Mutating a minibinder against a ubiquinol-cytochrome C chaperone

The starting design was an 85-residue helical minibinder set against the ubiquinol-cytochrome C chaperone from Sphingomonadaceae.

Target sequence: MRSIMAMVRPRRNDSAALYAALVAEARQRGWYLDGGVPDTLDGRFSVLSTVVAIAILRLESGGEEAVRSSVSLTESFIADMDVQMREEGFSDTSLGKQVRHMVGALATKVDRWRTTIAADGSWDESVAASIERGDHATEASSTFAAESLRRLHESLGGASDAAVIAGKFR

Starting binder sequence: MEELLEELSNLDFGKMDPDELKSLFKIIKEALEEIDDSDDDDEESGELFMKYYALLAIAKVIIRKNPKKYKEAWEELNDEEEEEE

Co-folded model of the target and the binder:
Amino acid sequence: MRSIMAMVRPRRNDSAALYAALVAEARQRGWYLDGGVPDTLDGRFSVLSTVVAIAILRLESGGEEAVRSSVSLTESFIADMDVQMREEGFSDTSLGKQVRHMVGALATKVDRWRTTIAADGSWDESVAASIERGDHATEASSTFAAESLRRLHESLGGASDAAVIAGKFR
Amino acid sequence: MEELLEELSNLDFGKMDPDELKSLFKIIKEALEEIDDSDDDDEESGELFMKYYALLAIAKVIIRKNPKKYKEAWEELNDEEEEEE
């Protein structure tokens, strides 16, 4: 059985390097130690999907190659989540519904962060809506998350389209 | 579907005919709603949904990059986003 993402993927997956870099960002221990995110499937999903959403917005603002890469990035994210759902034992009869829910959830995050990034203001409300908070999270945890996402956004904005696509942003 | 994706992939973002893009935007949205409203939950329905979603994402980018040229689609896109809040 093939991943449903293969239908749209180019022969080379030119988002693979970018997606790997975003996964590495979402795996930084600071999210779970200082950011107050529970180290659970839901917590890790909340961080990864938010990081991916911000990268999608950066790619959408670029040229044609960047815009095409935003679609490939979405496909890579959904394909990776599809693999995780299969490992959790979801049947084929429910996989389509779960994919649709994840695509919708990602789309909602992209829309939220598009508004937040365009606004001249605090990111606190969007962080609270996007990043899972564990029982022992503090006020400093929300500040850490907001600062981490701002650094990511600035790094993506400071890099060329080609650098972002190659996963070479800092 | 493949024709639409290929068409969007080859377009200069500022050159697509506004009436054609508006029509495609509506058709894609209706297809996504129809898939989402169906009882089909299998892998094939998820694949179809993702394919139409990819086309919709590209169309939205085209609209956002030239909102004056695509005014009606742009207004619909903004109204939809406001309703979801």

The binder lay with its third helix across the target's helices. Along it, Phe49, Met50, Tyr53, Ala54, Ile58 and Val61 met a largely nonpolar surface that included target Val67, Val71, Ile78 and Val103. The binder's Asp36, in helix 2, and the acidic loop after it gathered around target Arg100. Toward the other end, its Lys65 hydrogen-bonded to the backbone of target Glu60 and Gly62.

Every structure and outcome described here was computed, and none was measured. Each variant was made from the best design so far and compared with it.

1. S9A/R64I changed the binder's Ser9, which shared a backbone hydrogen bond with target Arg68, and Arg64, which rested against target Arg114 despite their matching charges. The variant ranked far lower and was dropped. It could not be placed reliably on the target, so no new contacts could explain the fall or show which mutation caused it.

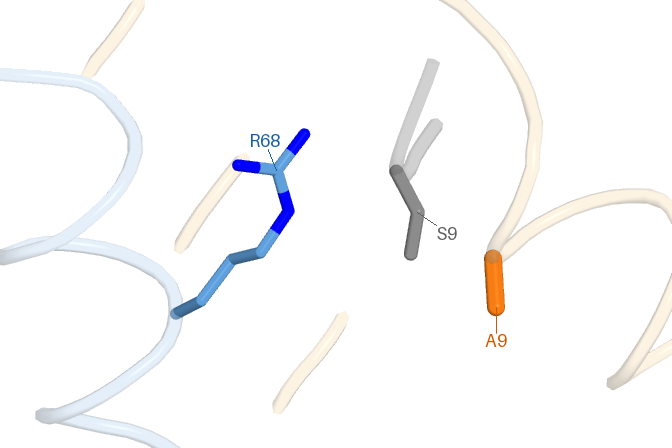
S9A near target Arg68, with the variant laid onto the earlier pose; old side chains are gray, new ones orange and target residues blue. Each close-up shows one of several predicted models, with close polar atoms joined by dashes; only those that persist from model to model count as bonds in the text.

2. F13M/E43P replaced loop residue Phe13, which grazed target Val67, and Glu43 of helix 3, which grazed target Gly96. The ranking hardly moved, and neither mutation was kept. Both new residues stayed peripheral. The binder gained a salt bridge from Asp39 to target Lys97 and lost one from Asp41 to target Arg100, perhaps an even trade.

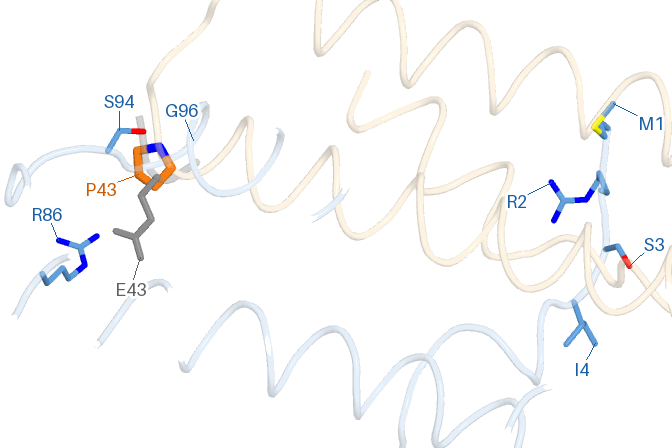
E43P with target Arg86, Ser94, Gly96 and the target's first residues.

3. D40H/Y53F altered Asp40, which had a backbone hydrogen bond with target Arg100, and Tyr53, which lay against target Val103 and Ala107. This pair ranked lower and was discarded. Phe53 kept the same partners, while His40 only brushed the arginine. Losing the loop's hydrogen bond and a negative charge may have hurt, as may losing the tyrosine hydroxyl.

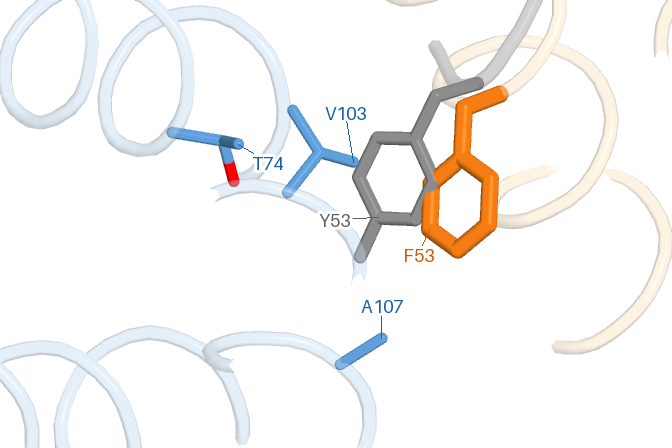
Y53F beside target Thr74, Val103 and Ala107.

4. D41N/M50L involved Asp41, which touched target Gly96 and Lys97 and formed a salt bridge with Arg100, and Met50, which lay against target Glu75, Ile78 and Val103. Ranking higher, the variant became the best design so far. Asn41 held the same partners, now with a hydrogen bond to the arginine, and Leu50 retained target Glu75 and Ile78. The less flexible leucine may have suited this patch, though the contacts showed no obvious gain.

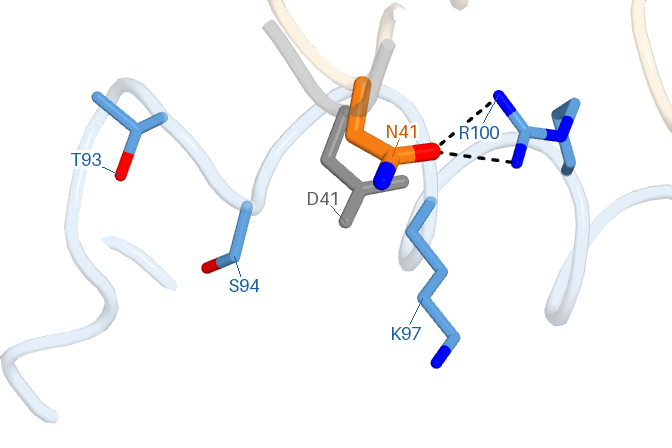
D41N with target Thr93, Ser94, Lys97 and Arg100.

5. L11E/D36E put glutamate in place of Leu11, which leaned on target Glu64 and Arg68, and Asp36, the salt-bridge partner of target Arg100. The variant ranked about level and was not adopted. Glu11 made a backbone hydrogen bond with target Arg68, while the longer Glu36 lost the bridge, suggesting that this ion pair was dispensable.

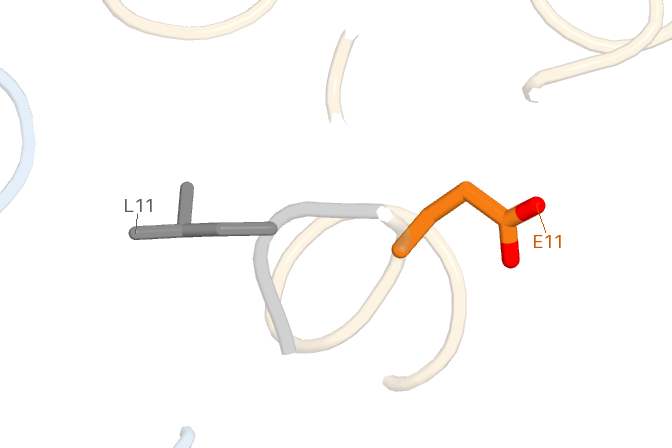
L11E with the old binder laid onto the new pose and no target residue near enough to draw.

6. A57M/E85Q changed Ala57 in helix 3 and the terminal Glu85, neither of which consistently touched the target. The result ranked higher, and both mutations were carried forward. Met57 reached target Ser70, Val71 and Thr74, whereas Gln85 merely skimmed target Thr115. The long, nonpolar methionine probably filled space that alanine had left empty, although it was not tested alone.

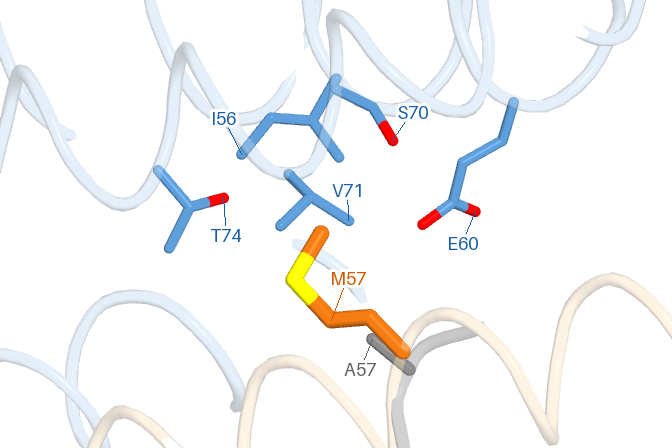
A57M among target Ile56, Glu60, Ser70, Val71 and Thr74.

7. E43D/E84Q modified Glu43, which now bridged to target Arg86 while sitting near the acidic Asp82, and Glu84, which sat near target Asp111. With no real change in rank, the pair was left behind. Asp43 kept the bridge and touched target Leu95, and Gln84 removed a pairing of negative charges. The binder's Glu81 lost its salt bridge to target Arg114, which may have offset any benefit.

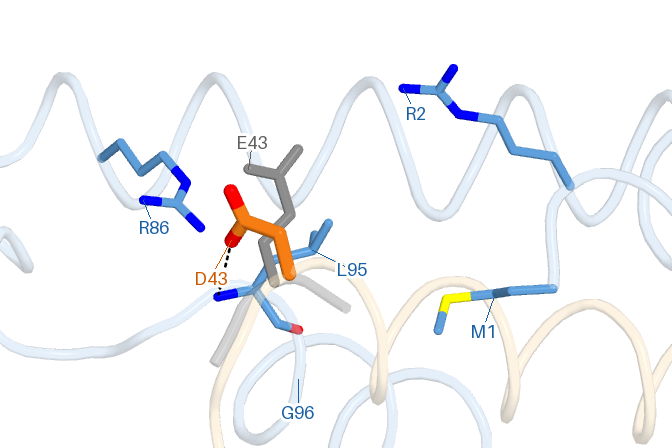
E43D near target Met1, Arg2, Arg86, Leu95 and Gly96.

8. D36T/S38Y exchanged two residues beside target Arg100: Asp36, which paired with its charge, and Ser38, which grazed it. The variant ranked much the same and was not kept. Both replacements touched the arginine only lightly. The binder's Asn41 lost its contacts as Asp40 engaged target Lys97 through backbone and salt bridge, so the loop seemed to have more than one workable arrangement.

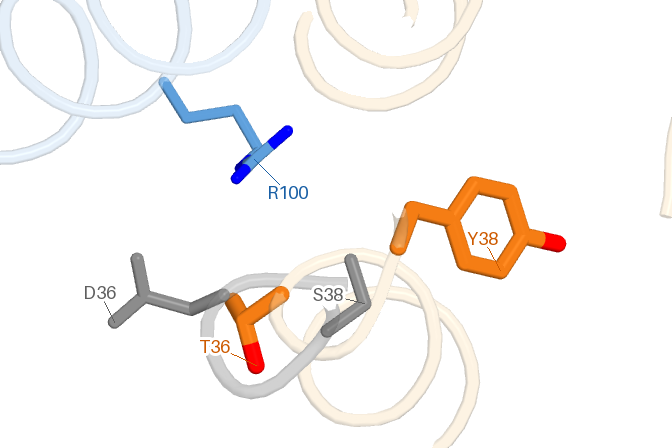
D36T and S38Y next to target Arg100.

9. N10G/N41D replaced Asn10, in faint contact with target Arg68, and reversed the earlier mutation at Asn41, which touched target Gly96, Lys97 and Arg100. The ranking was essentially unchanged, so both asparagines stayed. Gly10 remained marginal, and Asp41 restored the salt bridge to the arginine. Either residue apparently served at position 41, hinting that M50L had mattered more in variant 4.

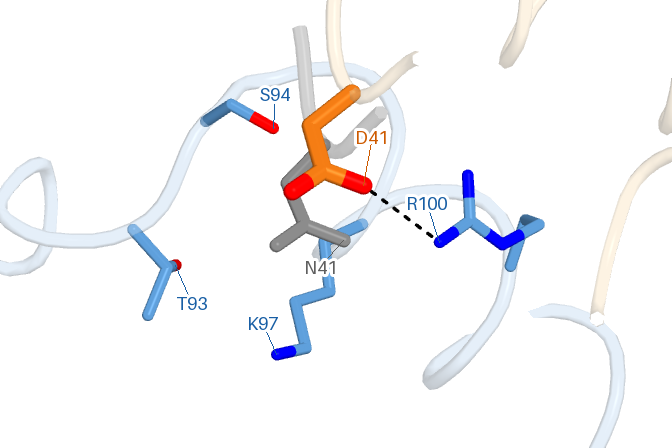
N41D with target Thr93, Ser94, Lys97 and Arg100.

10. L50Q/I58T made two helix 3 residues polar: Leu50, lying against target Ile78, and Ile58, against target Val71. The variant ranked lower and was set aside. Gln50 still reached the isoleucine, but the smaller Thr58 almost lost the valine. Polar groups are costly to bury against hydrocarbon side chains, which could have counted against either mutation.

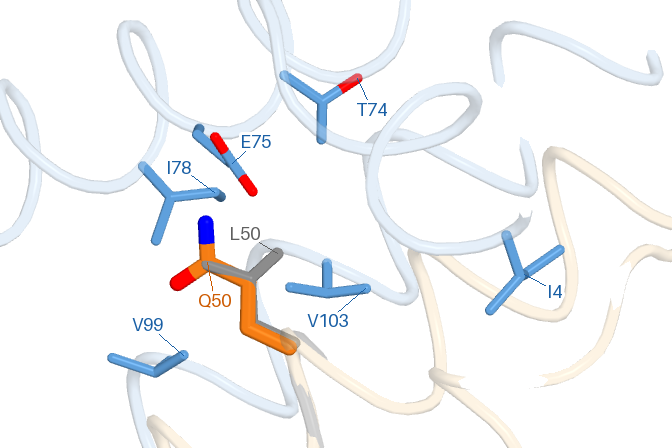
L50Q amid target Ile4, Thr74, Glu75, Ile78, Val99 and Val103.

11. A54G/E81H changed Ala54, by now only lightly touching target Val8 and Val71, and Glu81 in helix 4, which bridged to target Arg114 but also pressed against the acidic Asp111. It ranked higher and took over as the best design so far. Gly54 and His81 made only slight contacts, and the binder's Lys65 gained one with target Ser61. Relief of the repulsion may have outweighed the lost bridge, or glycine may have let the helix settle differently.

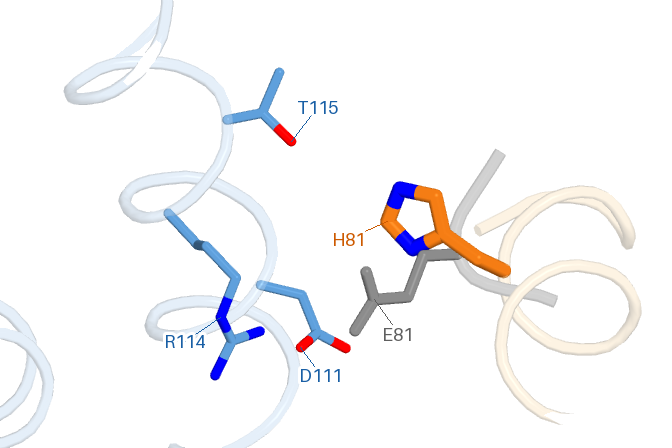
E81H facing target Asp111, Arg114 and Thr115.

12. D36N/E84S removed the charges of Asp36, still paired with target Arg100, and Glu84, which no longer had a regular partner. The variant ranked on a par with its parent and was not retained. Asn36 hydrogen-bonded to the arginine and Ser84 stayed clear of the target, so neither charge appeared essential.

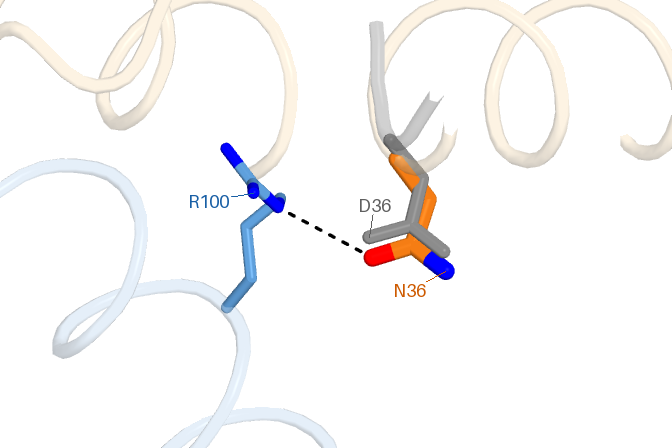
D36N beside target Arg100.

13. Y53H/I62T/E84S combined a change at Tyr53, which lay against target Thr74, Val103 and Ala107, with changes at Ile62 and Glu84, both without lasting target contact. The trio ranked higher, and all three were kept. His53 retained only target Val103, Thr62 and Ser84 found no partners, and the binder's His81 gained a hydrogen bond to target Thr115. A smaller polar ring may have allowed a better overall fit. E84S had shown no benefit in variant 12, but the credit could not be assigned to one mutation.

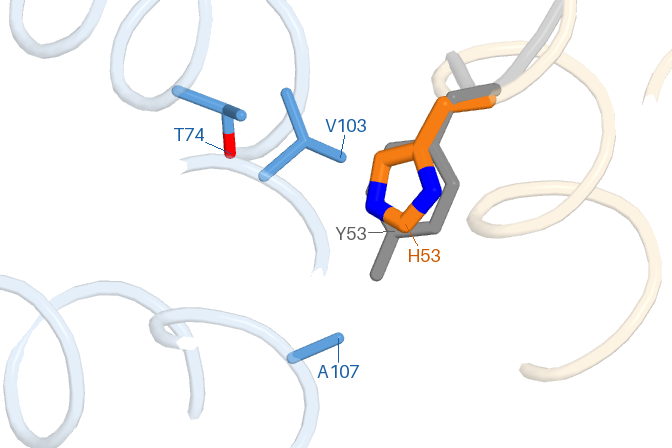
Y53H with target Thr74, Val103 and Ala107.

14. I27K/D36N/K71P altered the binder's Ile27 and Lys71, both out of regular contact with the target, and again Asp36, the partner of target Arg100. No clear shift in rank followed, and none was adopted. Lys27 and Pro71 stayed off the interface, while Asn36 once more substituted a hydrogen bond for the salt bridge, apparently at little cost.

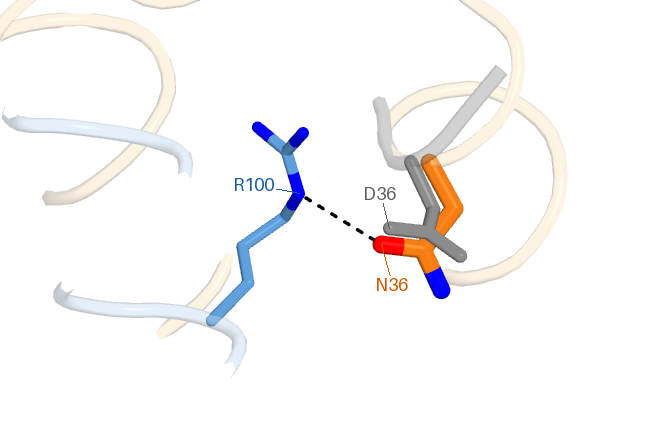
D36N and target Arg100.

15. D36M/M57S replaced Asp36, with its bridge to target Arg100, and Met57, which covered target Ser70, Val71 and Thr74. The variant ranked lower and was dropped. Met36 only brushed the arginine, and Ser57 lost consistent contact altogether. Since other variants had given up that bridge without penalty, the space vacated at position 57 was the likelier cause.

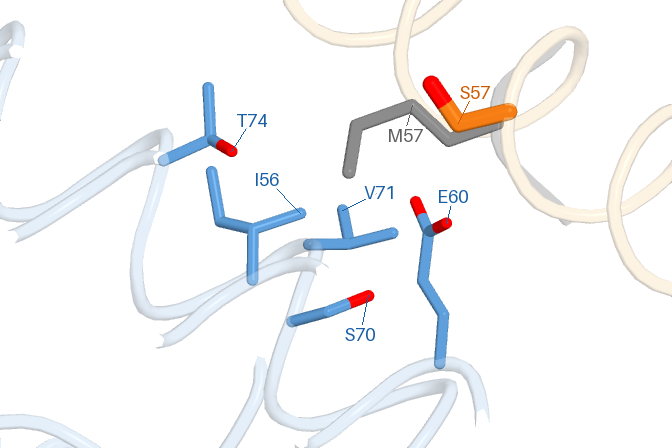
M57S among target Ile56, Glu60, Ser70, Val71 and Thr74.

16. L50Y/G54A/V61L enlarged three helix 3 residues: Leu50, against target Glu75 and Ile78; Gly54, just touching target Val71; and Val61, against target Glu60 and Val67. This combination ranked far lower and was discarded. The prediction gave no dependable arrangement of the complex, but added bulk along one face may have crowded the interface. Earlier designs had accommodated Ala54, making the other two mutations more suspect.

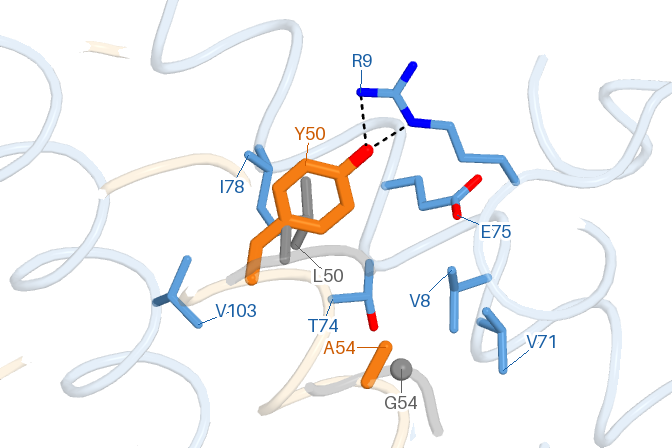
L50Y and G54A near target Val8, Arg9, Val71, Thr74, Glu75, Ile78 and Val103.

17. D42S/V61A changed loop residue Asp42, whose backbone hydrogen-bonded to that of target Gly96, and Val61, which met target Glu60 and Val67. The variant held about the same rank and was not taken forward. Ser42 only skimmed the glycine, and Ala61 kept the valine alone. Position 61 thus seemed to tolerate a smaller nonpolar side chain.

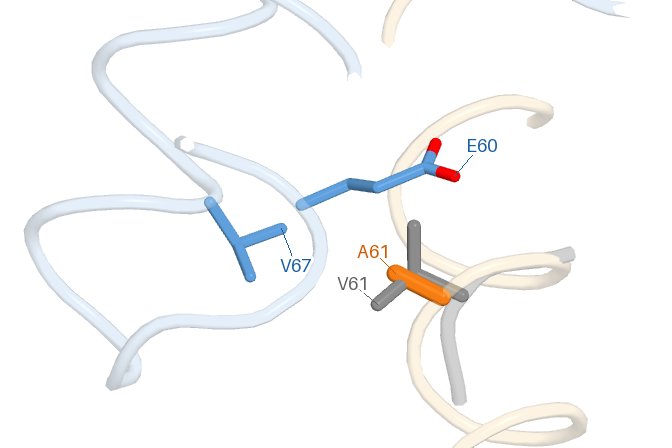
V61A beside target Glu60 and Val67.

18. G14V/D42S/V61A repeated those two mutations, at the residues facing target Gly96, Glu60 and Val67, and added one at Gly14, a loop residue with no regular partner. Again the ranking stayed level, and the mutations were not kept. Ser42 and Ala61 behaved as before. Val14 reached target Glu64, but a nonpolar contact with a charged side chain presumably offered little.

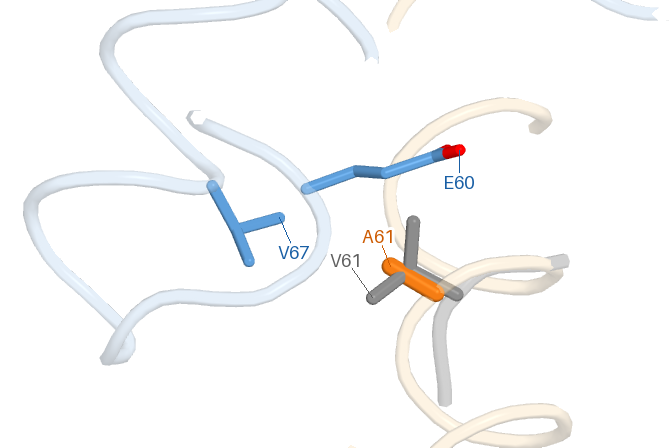
V61A with target Glu60 and Val67.

The best design overall was variant 13, which carried D41N/M50L/Y53H/A54G/A57M/I62T/E81H/E84S/E85Q. It ranked far higher than the starting design, and its interface was predicted with confidence.

Final binder sequence: MEELLEELSNLDFGKMDPDELKSLFKIIKEALEEIDDSDDNDEESGELFLKYHGLLMIAKVTIRKNPKKYKEAWEELNDEHEESQ

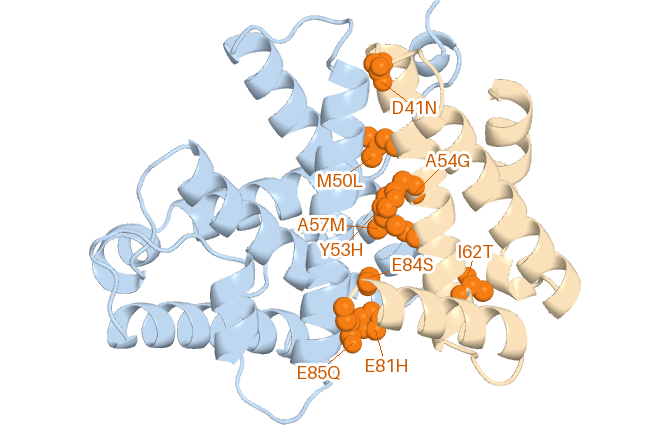
The final complex, with the target pale blue, the binder pale orange and side chains that differ from the start as orange spheres.

For this target, the predictions favor a binder whose third helix carries the interface with closely fitted, mostly nonpolar side chains. These are Phe49 against target Arg100 and Val103, leucine at 50 against target Ile78, methionine at 57 over target Ser70, Val71 and Thr74, and isoleucine at 58 against target Val71. Valine or alanine suits position 61, beside target Val67. The best design also had histidine at 53, glycine at 54 and histidine at 81, where a glutamate had faced target Asp111. Because mutations came in groups, each of these preferences is an inference.

Around target Gly96, Lys97 and Arg100, the predictions favor polar contacts without requiring a particular salt bridge: aspartate or asparagine served at binder positions 36 and 41. They argue against polar replacements at 50 and 58 together, a small residue at 57, and simultaneous enlargement at 50, 54 and 61. D40H/Y53F and especially S9A/R64I also fared poorly, so Arg64 is best changed with caution, even though it faces another arginine on the target.